Q: What are the target and the starting design?

A: The target, a Flavobacterium protein containing a cysteine peptidase family C39 domain: MINNVLMKYIVEAEQPSDGGLESLLKIIKFYNGTSSINDLNYLIQKNYPKSSFKLLIEAAKNNGLIAVHCKEVTINDVIEYNQPLLIKFFGQRGDIHFVFFKSFSALDGFHIWDSRKGYYSLTKENFKQLWHNNDCIAFVSD

The starting design, a 73-residue minibinder: MTPEERFSKPQVFKTAKGLVQLNEPGGTAPIPQLRRLYRFAYRIFKRLGVSEEDLERLREFFAYLIERSRAAQ

Modelled complex:
Amino acid sequence: MINNVLMKYIVEAEQPSDGGLESLLKIIKFYNGTSSINDLNYLIQKNYPKSSFKLLIEAAKNNGLIAVHCKEVTINDVIEYNQPLLIKFFGQRGDIHFVFFKSFSALDGFHIWDSRKGYYSLTKENFKQLWHNNDCIAFVSD
Amino acid sequence: MTPEERFSKPQVFKTAKGLVQLNEPGGTAPIPQLRRLYRFAYRIFKRLGVSEEDLERLREFFAYLIERSRAAQ
């Protein structure tokens, strides 16, 4: 069920969302099969449509997730881990856009969920070009 | 200090590239996922120059999370 309060803030924002809260919500739904968004309203009120890893870690904690911010992550680390990650992409206008890395398969490459484009897959070369700053948040949840 | 007292707050690790934080748990998690996350974090933290003492603390943190998940069953 879509949270009407969250959808209202998304619709009323002056600028497009950078995808951070949407990506985190998608990751939460992936783990739990339902959404738990009580603390996302706090972040929406303070910082929407902009995000940061600090804010997203706080939101994850408030939703019962363990979150680890990792720096200097390699593509091989991502492939070997092969679990949901929240990462940053370069946007087409040079802006930062947060996305959900869902998984890697040898057949289809890097599976991404993007709040603007939905699900798509990338080659290794395209993933390398888009991945901003080689950092991520990793999570575990019930 | 008990593991619960020690690990019920954010854990901060000094690396060659700055500070990295693991937030305190709000709940439990499946043990295989905790082990996978531990291996991922350990490899990266070691590469970032985290001290052996702090790598042991990372191990202890994940051991606590695993025991907490077992106790909740």

Q: Where do they meet?

A: The binder's second helix lies across a largely hydrophobic target patch, including V68, C70, Y81 and V140, bordered by acidic D77 and E80. A binder strand runs alongside target residues 66 to 71, and a binder loop reaches the target's C-terminus. All structures and outcomes here are computed, not measured in an assay.

Q: L22I, E24Y, P25A and Q33M together: keep or toss, going by predicted binding?

A: Keep; predicted binding improves. On the binder's strand, I22 still touches target V68, Y24 trades a salt bridge with target K61 for packing against I66, and A25 meets K61. On the helix, M33 adds target Y31 to its V140 contact, plausibly suiting that nonpolar surface. No mutation can be credited alone. This candidate becomes the template, the best design so far.

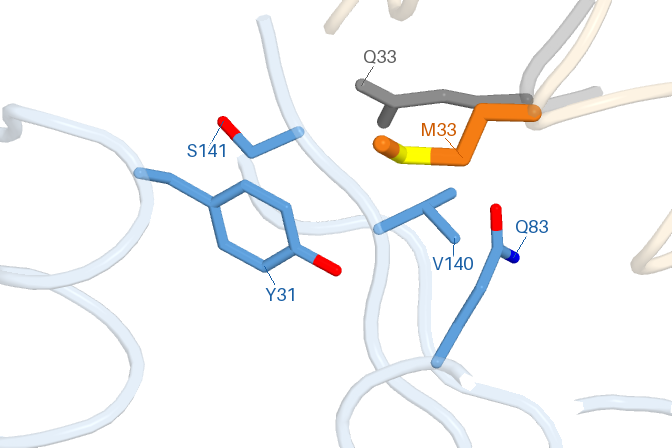
Q33M near target Y31 and V140, with the old side chain gray, the new one orange and target residues blue. Dashes in these pictures mark polar contacts in a single prediction; the text follows the consensus of the predictions, so the two can differ.

Q: How's predicted binding affected by R47H?

A: Very negatively. From the helix, arginine forms a salt bridge with target D77 and a hydrogen bond to the backbone of E72. Histidine, shorter and mostly neutral, holds no lasting contact.

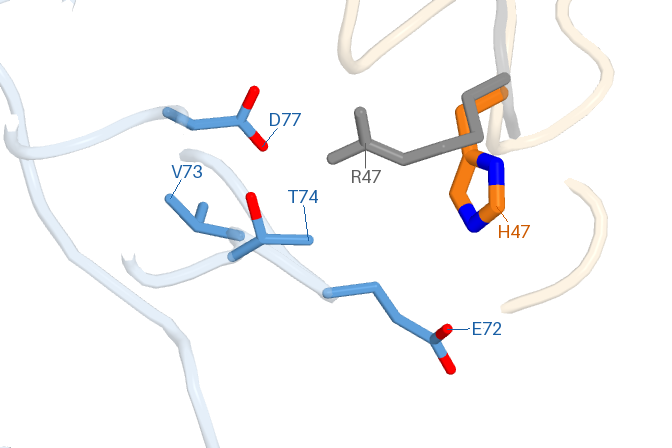
R47H beside target E72 and D77.

Q: Describe the change in predicted affinity from R36L.

A: It falls. Leucine at this helix position still rests against target Y81 and Q83, but loses arginine's charge and its hydrogen bonds to Q83 and the Y81 backbone. Packing alone seems insufficient.

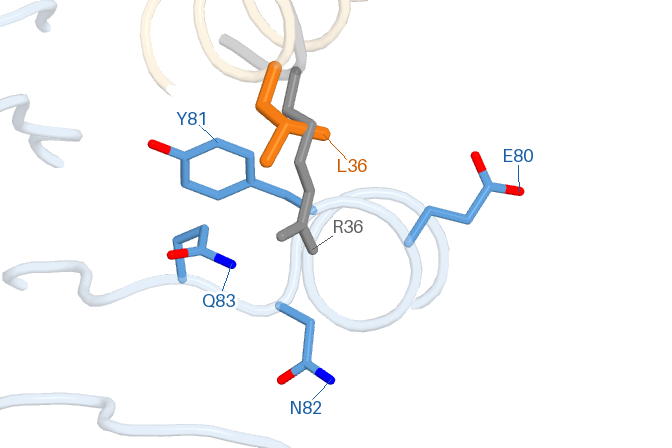
R36L beside target Y81 and Q83.

Q: Summarise the modelled consequence of I44L.

A: Reduced binding. Leucine keeps target C70 and V73 but loses D77, while binder F40, a helical turn away, loses target L85 and C136. Isoleucine's branching probably fits this spot better.

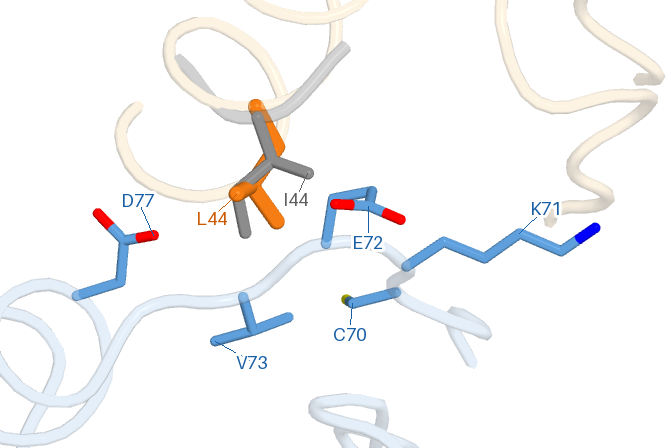
I44L among target C70, V73 and D77.

Q: V20A, G27F, L37Q and R43L together: keep or toss?

A: Toss; predicted binding worsens, and the binder sits differently. Position 20 loses target K71, and the loop's F27 finds no stable partner. Q37 leaves target V68, Y81 and V140 for E80, while L43 cannot retain the salt bridge to E80. The blame cannot be divided.

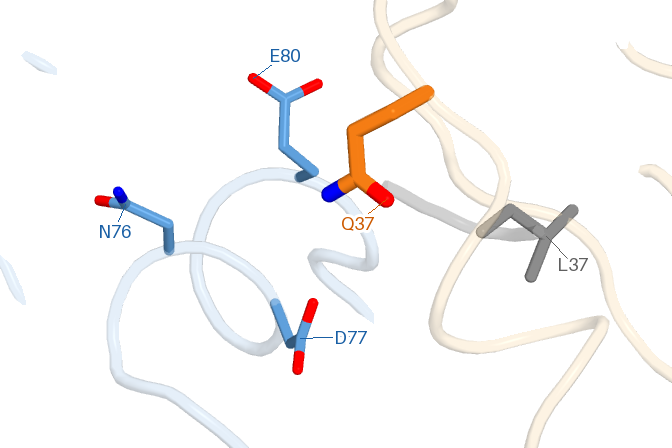
L37Q near target D77 and E80, with the old binder overlaid on the new pose.

Q: How does P30V affect predicted binding?

A: Very negatively. The loop proline rests on target D142, whereas valine only grazes V140 and S141. Despite gains elsewhere, hydrogen bonds from binder T28 to target D142 and binder Q21 to target H69 disappear. Proline's rigidity may hold the loop in shape.

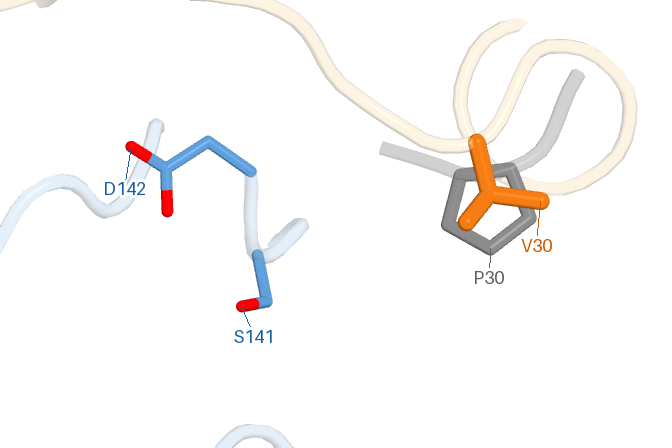
P30V beside target S141 and D142.

Q: What happens to predicted affinity with R36K?

A: It holds about steady, and the template keeps arginine. Like leucine, lysine contacts target Y81 and Q83 without the hydrogen bonds. Since only leucine does worse, a long, positive side chain may matter more than those bonds.

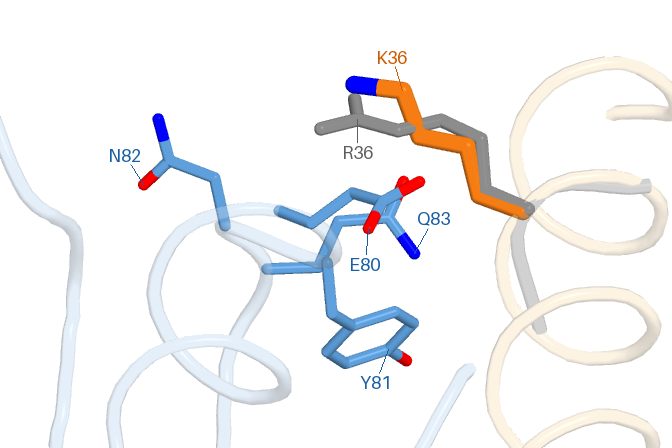
R36K beside target Y81 and Q83.

Q: Summarise the expected effect of I22F.

A: Reduced binding. Both strand residues touch target V68, so the contacts don't explain the drop.

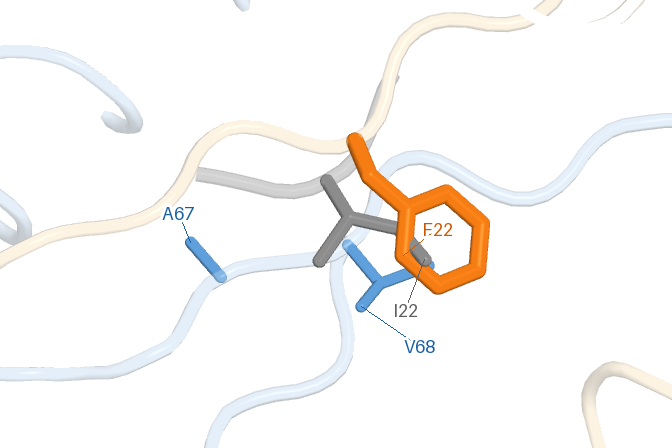
I22F beside target A67 and V68.

Q: L48K: keep or toss?

A: Toss; predicted binding worsens sharply. Leucine, late in the helix, lies against target K71 and E72. Lysine retains only E72, and binder K17 loses its backbone hydrogen bond to K71. Repulsion between the new lysine and K71 may contribute.

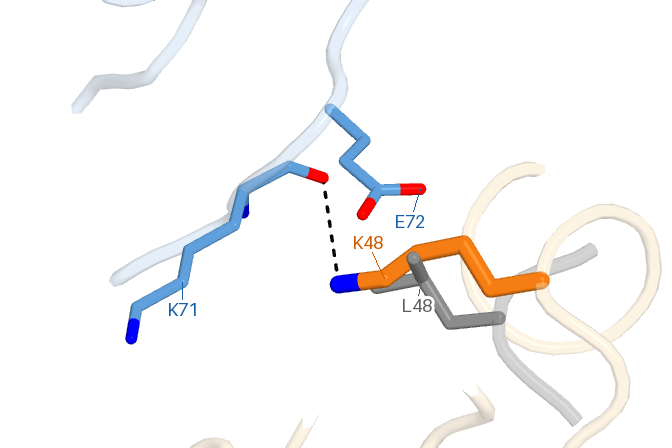
L48K beside target K71 and E72.

Q: How's modelled binding affected by F40Q?

A: Very negatively. The phenylalanine nestles among target C70, V73, D77, Y81, L85, C136 and A138. With smaller, polar glutamine, the binder cannot be placed reliably, suggesting that the ring anchors the helix.

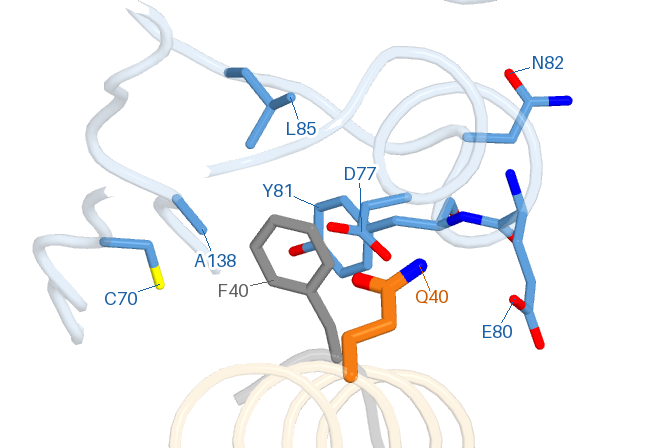
F40Q near target C70, Y81, L85 and A138, with the variant overlaid on the earlier pose.

Q: Describe the change in predicted affinity from V20K.

A: It rises. Valine touches only target K71; lysine also reaches C70 and hydrogen-bonds to the K71 backbone, perhaps thanks to its length and polar tip. Binder K17 swaps its own bond to K71 for a salt bridge with target E72, while binder Y24 leaves target I66. This becomes the template.

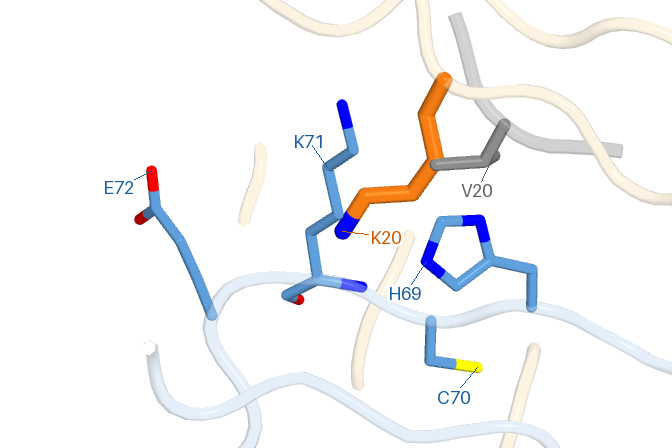
V20K beside target C70, K71 and E72.

Q: Summarise the predicted consequence of K20F, F40M, L48Q and F62M together.

A: Greatly reduced binding, with no trustworthy placement. The mutations replace the lysine bonded to target K71, the ring in the hydrophobic patch, the leucine on target E72 and a third-helix residue that only brushes target V68. F40Q makes position 40 a suspect, but nothing isolates it here.

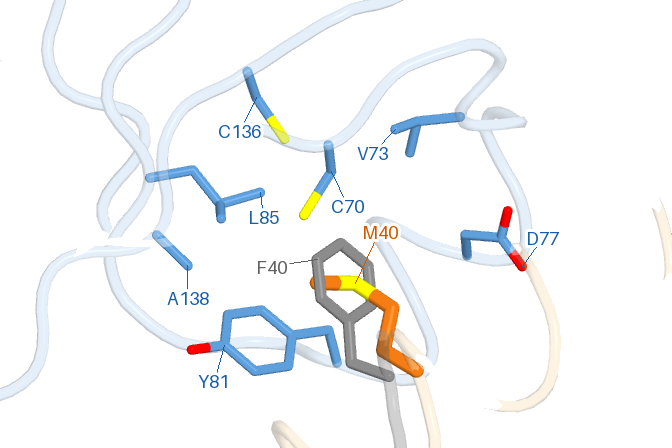
F40M among target V73, Y81, L85 and C136.

Q: L19K: keep or toss?

A: Toss; predicted binding worsens. The strand leucine only skims target K71, lysine makes no persistent contact, and binder Y24 regains target I66. These small shifts leave the result unexplained.

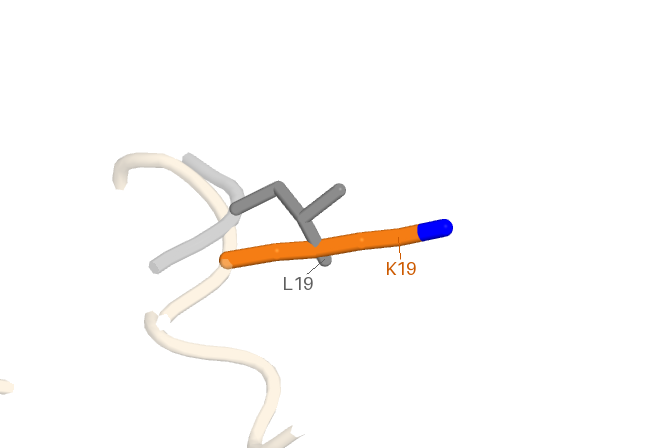
L19K, with no target residue close enough to draw.

Q: How does N23A affect predicted binding?

A: Positively. Asparagine touches target I57, while alanine just brushes A67 and V68. Binder Y24 now meets I57, and binder G27 gains a backbone hydrogen bond with target G64, though binder K17 loses its salt bridge. The smaller side chain may let the strand and loop settle. This becomes the template.

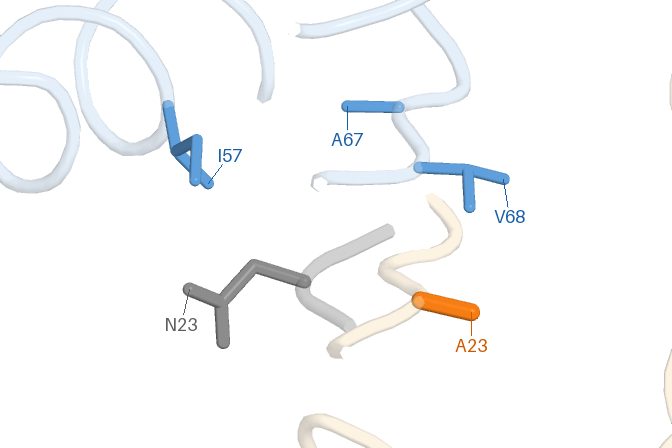
N23A near target I57, A67 and V68.

Q: What happens to predicted affinity with A29N?

A: It falls steeply. The loop alanine tucks against target V140 and S141. Asparagine keeps no regular contact and the pose changes, perhaps because a larger, polar group fits poorly there.

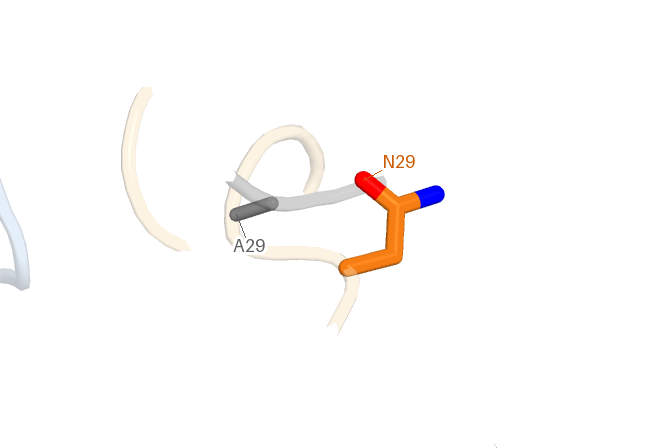
A29N, with the old binder overlaid on the new pose and no target residue close enough to draw.

Q: Summarise the modelled effect of L34I, F40Y, I44T and F45Y together.

A: Reduced binding. Along the helix, I34 and Y45 firm up contacts with target I66 and C70 respectively. Y40 gains C70 but loses V73, L85, C136 and A138, and T44 keeps only C70. Added hydroxyls may suit this hydrophobic patch poorly, though no single mutation is isolated.

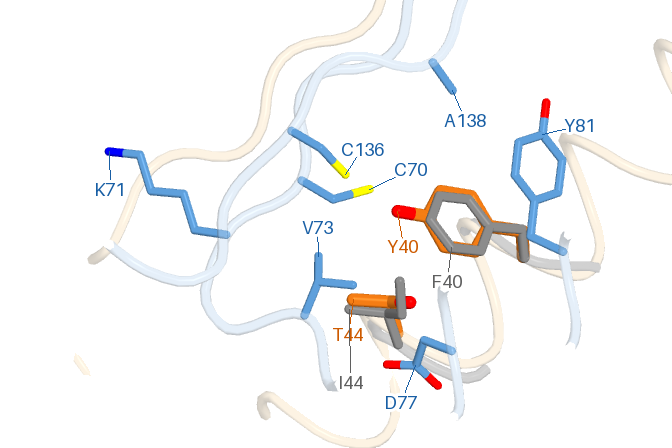
F40Y and I44T near target C70, V73, D77 and Y81.

Q: Which design is best overall?

A: The template carrying V20K, L22I, N23A, E24Y, P25A and Q33M: MTPEERFSKPQVFKTAKGLKQIAYAGGTAPIPMLRRLYRFAYRIFKRLGVSEEDLERLREFFAYLIERSRAAQ

It is predicted to bind far better than the start, with a confidently modelled interface. In this model, binder Q21 makes the contacts with target C70 and K71 earlier seen for K20.

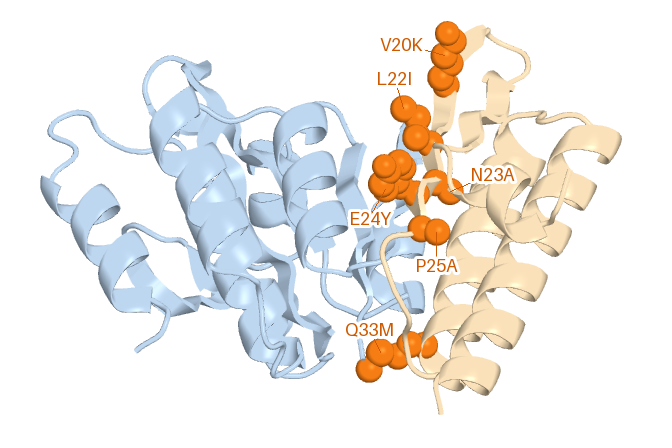
The final complex, target pale blue and binder pale orange, with side chains that differ from the start as orange spheres.

Q: What does this target want from a binder?

A: The predictions favor a hydrophobic helix face: phenylalanine at binder position 40, isoleucine at 44 and leucine at 48, supported by M33 and L37. Around it, they favor arginine at 47 for target D77 and arginine or lysine at 36, with R43 pairing with target E80.

They also favor a strand making backbone hydrogen bonds to target A67 and H69, with leucine at binder position 19, lysine at 20, isoleucine at 22 and alanine at 23. The loop does best with A29 and P30 against the target's C-terminus.

They disfavor polar replacements in the hydrophobic face, losing the positive charge at 36 or 47, phenylalanine at 22, and disturbing the loop's alanine and proline.